# A minibinder against ADP-sugar pyrophosphatase

## Target and site

The target was ADP-sugar pyrophosphatase from jawed vertebrates, an enzyme that hydrolyses nucleotide sugars such as ADP-ribose. The site consisted mainly of β-strands and adjoining loops.

Target sequence: MAAETSTEVAKTAKQFVLKEEVIVERQWLKLSETTYTDPFGKTRTWETVKRTGNKKGVTADGVAVIAVLQRTLHYDCIVLVKQFRPPINGYCLEFPAGLIEENESAETAALRELKEETGYKGEVIECTPALCLDPGMSNSTTHIVSVVINGDEAENTRPKQNLDDGGT

Starting binder, 64 residues: MKKKKRKQKIKIIYKAFSLKIIIDDDEDDDKDPNIQELREFLSEYDLELEPSDDGKIFYVIFLD

The predicted pose of the binder on its target:
Amino acid sequence: MAAETSTEVAKTAKQFVLKEEVIVERQWLKLSETTYTDPFGKTRTWETVKRTGNKKGVTADGVAVIAVLQRTLHYDCIVLVKQFRPPINGYCLEFPAGLIEENESAETAALRELKEETGYKGEVIECTPALCLDPGMSNSTTHIVSVVINGDEAENTRPKQNLDDGGT
Amino acid sequence: MKKKKRKQKIKIIYKAFSLKIIIDDDEDDDKDPNIQELREFLSEYDLELEPSDDGKIFYVIFLD
């Protein structure tokens, strides 16, 4: 047992969540106090945001779509949407994105959200594993889904957004 | 060649828009300081940013 022993061993103590206690729960979000262990084995707390409810059959909370629009005699482009975001009281330029619905694949959700938000019909190229969006504050996860849009198809020559049901 | 160069540009676009830039105002995107700064950043990579006619959609154009 070498001299680097006790201090280094104490600093490498395994960390994990001990419990979570809901502070407040609203229609869409809940705020919790998460109790966990630090590297020294001490108990600490963290304020955590999670979505309320349990969706079955989803691999992540949502999807974000990297859609390449291809048209003859045009430069290729990536399609973004301009979205008002109440938490910042301002607009953001974002990839088309939204929540995966119950028992919906990430790929299906990506194409649905793309169509709803931009009017474009695309085809999925690839899909990442679930990724954390903001793990210092929330447990939100998303897939990044690469999509190609054939802009020469009739369906894609006059795209129209469909936000009547609240969009995403 | 195009595929490799395109992949690098998509990575840059992903980084630029995964952390969400704040736009100060909905009125004149061309004069918004954050949009202008974003355009300058994108231009270093031969990328161009253009709004749709109604300003609800934006296109990041590959200039290659």
């Amino acid at each position: 047992m070498a001299a680097e022993t006790s201090t280094e061993v104490a600093k490498t103590a395994k960390q994990f969540v001990l419990k979570e206690e809901v502070i407040v729960e609203r229609q869409w979000l809940k705020l919790s106090e998460t109790t966990y262990t630090d590297p020294f084995g001490k108990t600490r707390t963290w304020e955590t945001v999670k979505r309320t409810g349990n969706k079955k059959g989803v691999t992540a909370d949502g999807v974000a779509v990297i859609a390449v629009l291809q048209r003859t005699l045009h430069y290729d482009c990536i399609v973004l949407v301009k979205q008002f975001r109440p938490p910042i009281n301002g607009y953001c330029l974002e990839f088309p994105a939204g929540l995966i619905e119950e028992n919906e694949s990430a790929e299906t959700a990506a194409l649905r959200e793309l169509k709803e938000e931009t009017g474009y019909k695309g085809e999925v190229i690839e899909c990442t594993p679930a990724l954390c969006l903001d793990p210092g504050m929330s447990n939100s996860t998303t897939h990044i889904v690469s999509v190609v849009i054939n802009g020469d198809e009739a369906e894609n020559t006059r795209p129209k957004q469909n936000l009547d049901d609240g969009g995403t | 060649m195009k595929k490799k160069k395109r992949k690098q540009k998509i990575k840059i676009i992903y980084k630029a828009f995964s952390l969400k830039i704040i736009i100060d105002d909905d009125e004149d995107d061309d004069k918004d300081p954050n949009i202008q700064e974003l355009r300058e950043f994108l231009s270093e990579y031969d990328l161009e940013l253009e709004p749709s006619d109604d300003g609800k959609i934006f296109y990041v154009i590959f200039l290659d």

All structures and outcomes described here were computed rather than measured, and real binding may differ.

In the starting model, binder Lys56 and the strand 2 residues Phe58, Val60 and Phe62 formed backbone hydrogen bonds with target Lys82, Leu80, Ile78 and Asp76, respectively. Binder helix 1 covered a hydrophobic patch comprising target Ile78, Leu80, Leu93, Phe95 and Ile144, and the following loop ran beside target Tyr91 to Glu94. Each trial was compared with the parent sequence, meaning the best design at that point.

## Helix 1, the following loop and the paired strand

In trial 1, K20G/I21V improved predicted affinity for the target. Binder Lys20 had rested against target Cys92 and Glu94, whereas glycine only grazed Leu93 and Glu94. Binder position 21, previously in marginal contact, gained a backbone hydrogen bond with target Leu93, although binder Tyr14 lost its packing against target Phe95. Glycine's flexibility may have helped the loop align with the target strand. Both substitutions were carried forward.

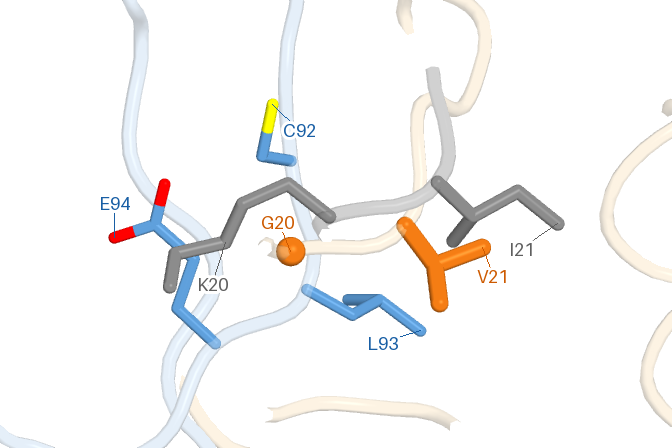
K20G/I21V is shown with old side chains in gray, new ones in orange, and target Cys92, Leu93 and Glu94 in blue. Here and below, any dashes link polar atoms that lie close in one sampled model; the text counts only contacts that most of the models share.

With D54Y/V60F in place in trial 2, the binder was predicted to bind far worse. Binder Asp54 had made no stable contact, while Val60 had paired with target Ile78 and packed against Leu80. A phenyl ring may have crowded the paired strands, but the variant could not be placed reliably, leaving the cause uncertain. The pair was discarded.

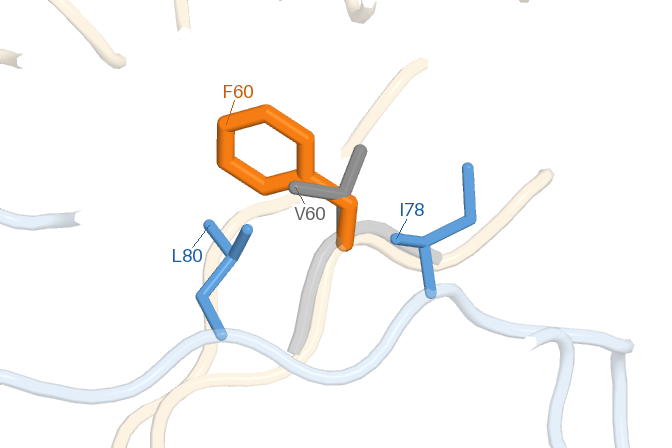
V60F is shown beside target Ile78 and Leu80.

After F17W/V21I in trial 3, modelled affinity was lower. Binder Trp17 kept the phenylalanine's contacts with target Leu80, Leu93 and Phe95, adding Glu94 and a hydrogen bond to the Leu93 backbone. Binder Ile21 retained its backbone bond, but Leu49 lost contact with target Leu93. The larger indole may have disturbed neighbouring packing despite its extra contacts. Neither substitution was kept.

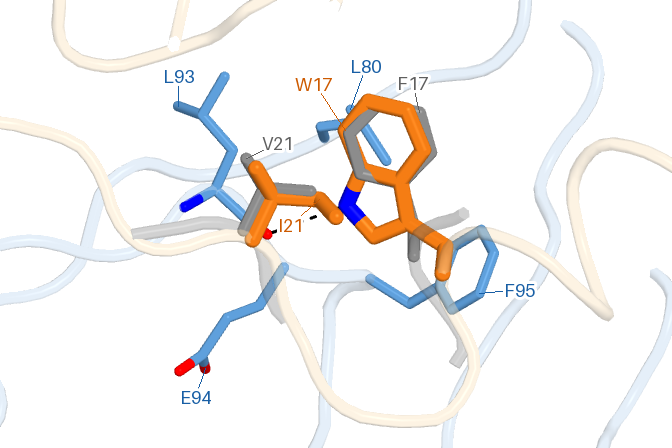
F17W/V21I is shown with target Leu80, Leu93, Glu94 and Phe95.

In trial 4, the computed interaction of the V21I/D25Y variant with the target was essentially unaffected, and the parent sequence stayed. Binder Asp25 had packed against target Tyr91, which the tyrosine only brushed. Binder Ile21 again bonded to the backbone of target Leu93, so that bond did not require valine.

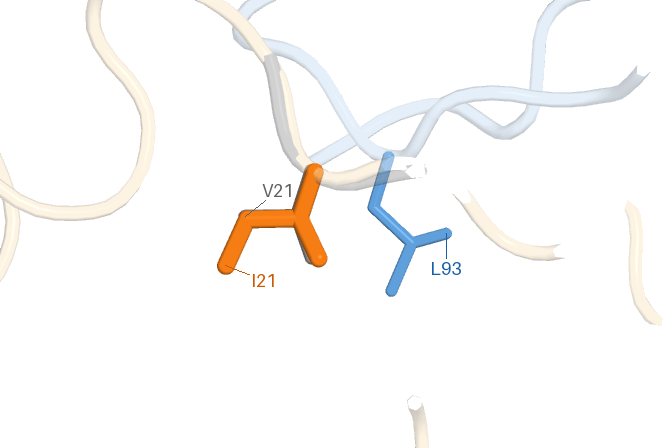
V21I is shown beside target Leu93.

The substitution set D25N/I61Y, in trial 5, roughly matched the parent sequence in predicted binding and was not adopted. Binder position 25 exchanged packing against target Tyr91 for a hydrogen bond to the Asn89 backbone. Binder Tyr61 lay against target Tyr75 and Cys77 as isoleucine had, suggesting that a ring added little there.

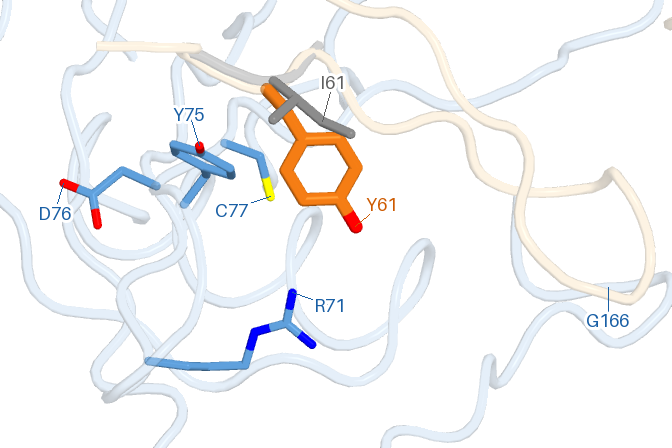
I61Y is shown with target Arg71, Tyr75, Asp76 and Cys77.

In trial 6, R6N/F17V improved predicted affinity. Binder Asn6 replaced the arginine's salt bridge to target Asp76 with a hydrogen bond. Binder Val17 kept target Leu80 and Phe95 while exchanging Leu93 for Glu94. Binder Tyr14 regained target Phe95, and binder Asp29 formed a salt bridge with target Lys82. A smaller residue at position 17 may have seated the helix better, consistent with the tryptophan result, although neither substitution was tested alone. Both entered the parent sequence.

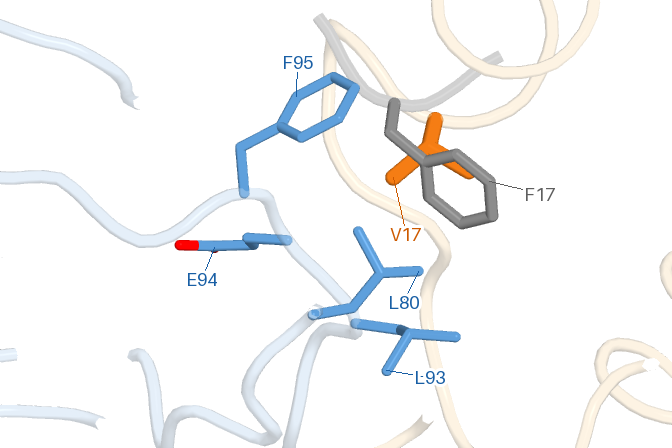
F17V is shown with target Leu80, Leu93, Glu94 and Phe95.

## The entrance to strand 2

With K56N/F58M in trial 7, the binder was expected to bind far worse, and the pair was dropped. Both positions kept their backbone bonds, and binder Asn56 added a hydrogen bond to target Gln161. However, binder Phe58 had packed against both target Lys82 and Leu93, and methionine retained only Leu93. A flat ring may better span the leucine and the aliphatic part of the lysine.

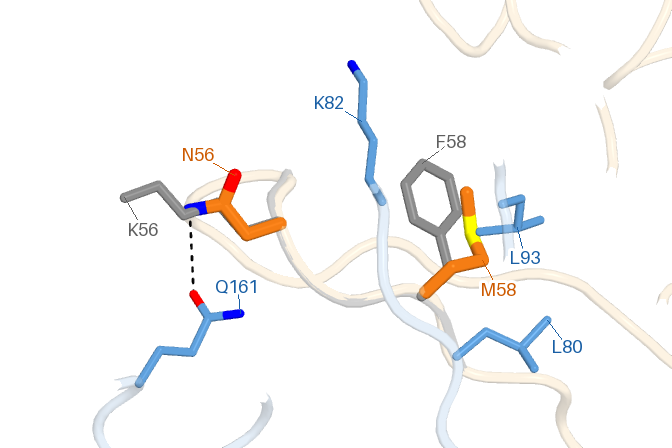
K56N/F58M is shown with target Leu80, Lys82, Leu93 and Gln161.

After K56E/I57W in trial 8, computed affinity was much lower. Binder Ile57 had contacted target Thr118; tryptophan also reached Val79, Val81, Pro159 and Gln161. Binder Glu56 kept the backbone bond to target Lys82 and touched Gln161. These added contacts did not explain the loss, which might have reflected crowding or the charge reversal. The parent sequence was retained.

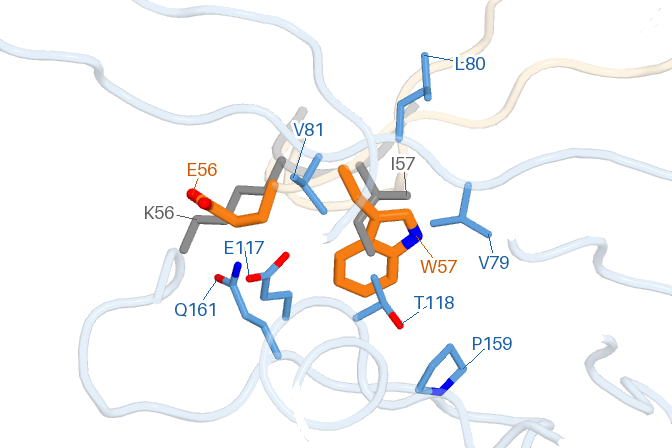
K56E/I57W is shown with target Val79, Val81, Thr118, Pro159 and Gln161.

In trial 9, the modelled interaction of the M1V/F58L variant suffered greatly, and it was set aside. Binder position 1 lost only a glancing contact with target Gln70. Binder Leu58, like methionine, preserved the backbone bond to target Leu80 and packing against Leu93 but lost Lys82, making position 58 the likelier cause.

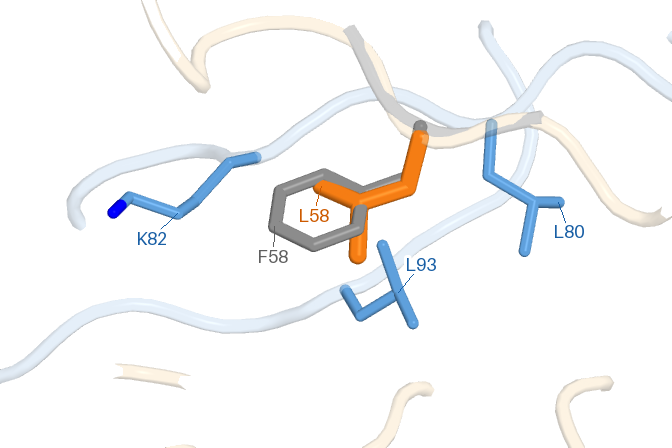
F58L is shown beside target Leu80, Lys82 and Leu93.

The set D25P/F58V, in trial 10, underperformed the parent sequence in predicted binding and was not kept. Binder Pro25 gained contact with target Tyr91, and binder Val58 maintained both target Lys82 and Leu93. Keeping the lysine contact may have made this loss milder than those with methionine or leucine, though valine offered less surface than phenylalanine.

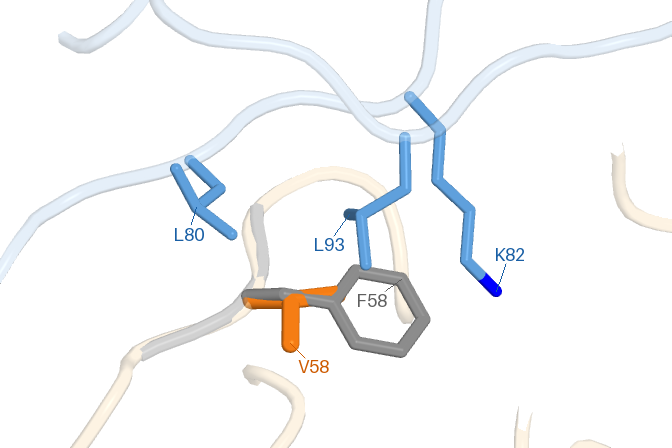
F58V is shown beside target Leu80, Lys82 and Leu93.

In trial 11, V21A/F58L greatly weakened predicted affinity and was discarded. Binder Ala21 preserved the backbone bond to target Leu93, while binder Leu58 again failed to pack against target Lys82. A large loss with a different accompanying substitution strengthened the inference that the phenyl ring mattered.

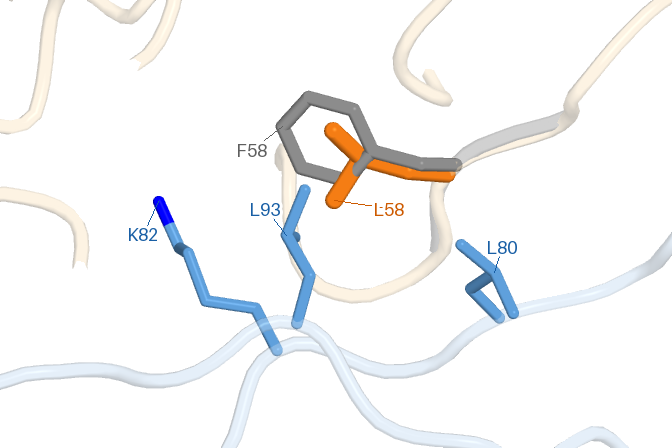
F58L is shown with target Leu80, Lys82 and Leu93.

## The helices, loops and far end of strand 2

With N6R/I22P in trial 12, the binder was predicted to bind better. Binder Arg6 restored the salt bridge to target Asp76, and binder Phe62 regained target Cys77. Binder Ile22 had leaned on target Ile88, whereas proline only skimmed Tyr91 and Cys92. The recovered charge pair, a stiffer loop or both could have contributed. This variant became the parent sequence.

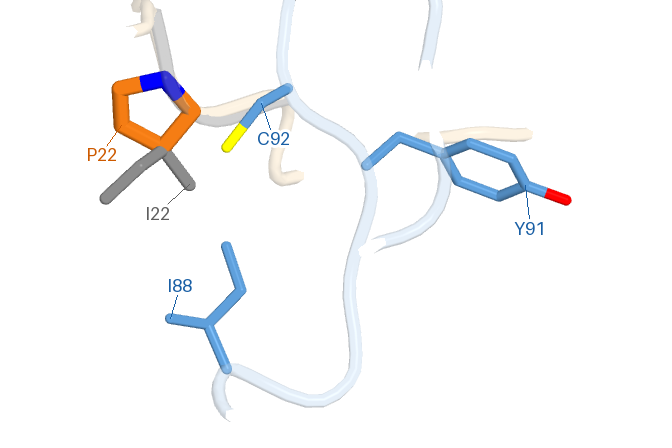
I22P is shown with target Ile88, Tyr91 and Cys92.

After I13L/P22R in trial 13, expected affinity was much lower, and neither substitution was retained. Binder Leu13 contacted target Ile78 and Phe95 as isoleucine had, and binder Arg22 reached target Ile88. The contacts offered no clear explanation; lost proline rigidity or a poorer fit of leucine's branching were possibilities.

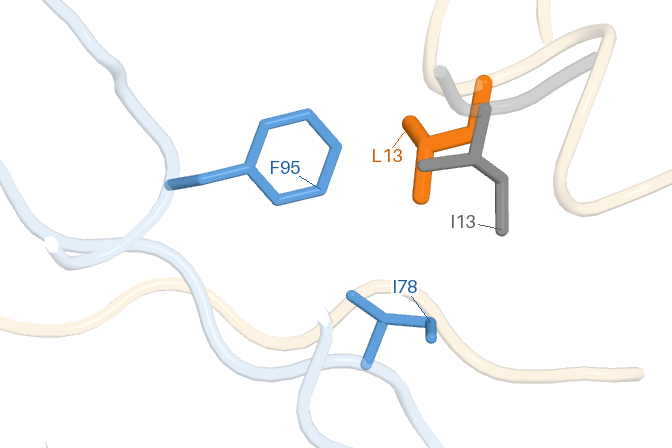
I13L is shown beside target Ile78 and Phe95.

In trial 14, the predicted interaction of the D26P/S43A variant was largely unaffected, so the parent sequence stood. Binder position 26 lay against target Tyr91 as either aspartate or proline, and binder position 43, in helix 2, made no lasting target contact in either form.

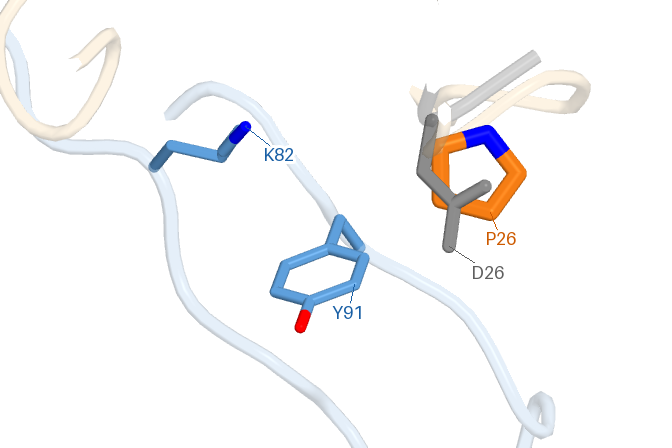
D26P is shown beside target Lys82 and Tyr91.

The set E44Q/D64N, in trial 15, approximately matched the parent sequence in computed affinity and was not adopted. Binder position 44 remained off the interface, and the terminal residue lost a faint contact with target Tyr75. These peripheral charges appeared to matter little.

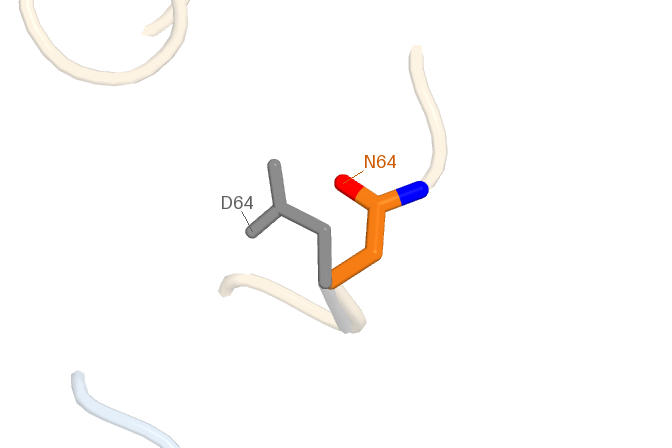
D64N is shown with no target residue near enough to be drawn.

In trial 16, I57Q/F62Y sharply weakened modelled affinity. Binder Gln57 stayed against target Thr118 and added a hydrogen bond to its backbone, while binder Tyr62 kept the contacts with target Asp76, Cys77 and Ile78. Between them, however, binder Tyr59 lost its packing against target Leu69 and its hydrogen bond to Tyr120. The new polar groups may have been costly to bury or shifted the strand. The pair was dropped.

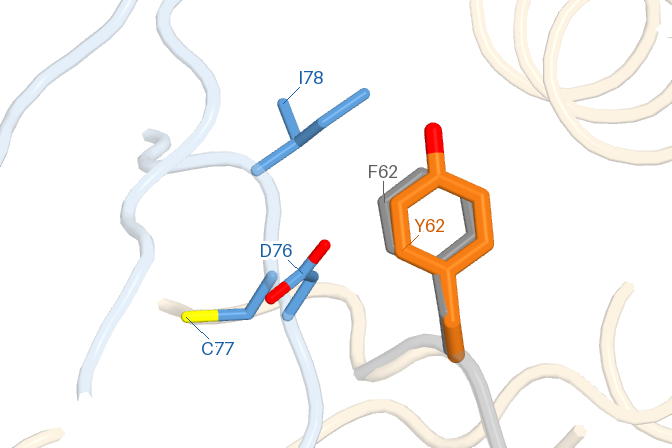
F62Y is shown with target Asp76, Cys77 and Ile78.

With K5E/I12A in trial 17, the binder was expected to bind better, and both substitutions were carried forward. Neither helix 1 position made steady contact with the target before or after, so contacts did not account for the gain. Alanine's helix propensity or the altered charge of a lysine-rich segment may have stabilised the helix.

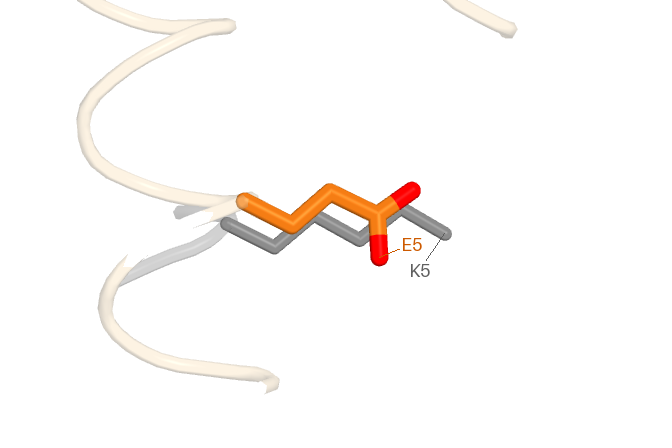
K5E is shown with no target residue close enough to appear.

After D25N/D26P in trial 18, predicted affinity was about the same. Binder position 25 still lacked a stable contact, while position 26 exchanged a slight touch on target Lys82 for packing against Tyr91. This stretch of loop again appeared tolerant, and the parent sequence was kept.

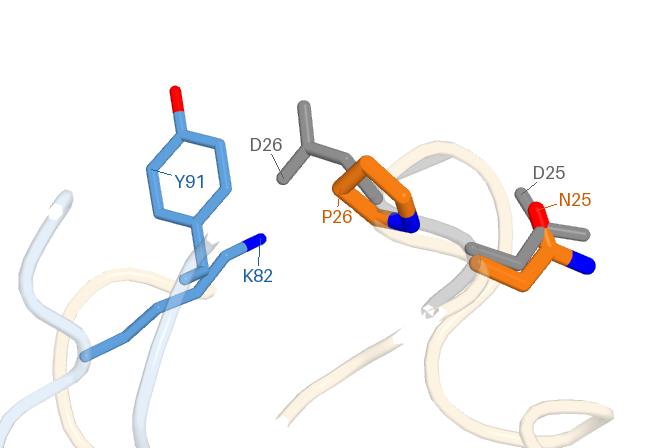
D25N/D26P is shown with target Lys82 and Tyr91.

## The interface as a whole

The best design came from trial 17 and differed from the start by K5E/I12A/F17V/K20G/I21V/I22P. Its interface was modelled with confidence, and its predicted binding was far better than that of the starting binder.

Final sequence: MKKKERKQKIKAIYKAVSLGVPIDDDEDDDKDPNIQELREFLSEYDLELEPSDDGKIFYVIFLD

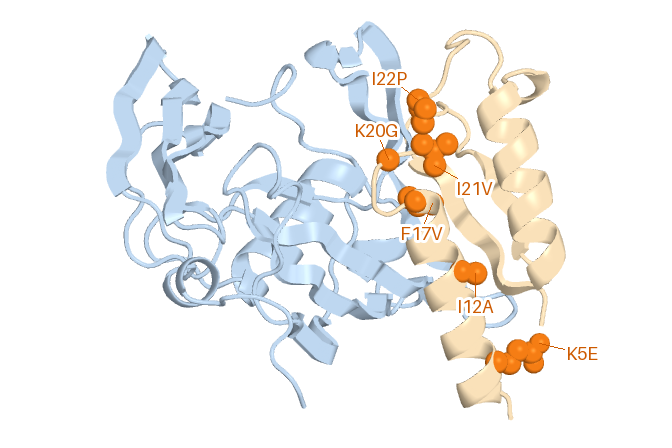
The final complex is shown with the target in pale blue, the binder in pale orange and the side chains that differ from the start as orange spheres.

The predictions favored a binder strand paired with target Asp76 to Lys82 and bearing largely hydrophobic side chains. Support was strongest for binder Phe58 across target Lys82 and Leu93. Alongside it, binder Ile57 met target Thr118, Tyr59 bonded to target Tyr120, compact Val60 met target Leu80, and Phe62 covered target Asp76 to Ile78.

On binder helix 1, they favored Ile13, Tyr14 and a small hydrophobic residue at 17 around target Phe95, with Arg6 opposite target Asp76. In the following loop, Gly20 and Pro22 accompanied backbone bonds from binder Val21 and Ile23 to target Leu93 and Tyr91, while binder positions 25 and 26 tolerated varied chemistry.

The predictions disfavored binders with non-aromatic replacements at 58, bulky aromatics at 17, 57 or 60, added polarity at 57 and 62 together, or I13L/P22R. Because substitutions came in pairs, preferences at single positions remained inferences. Overall, the models appeared to favor backbone pairing and well-fitted side chains over simply adding contacts.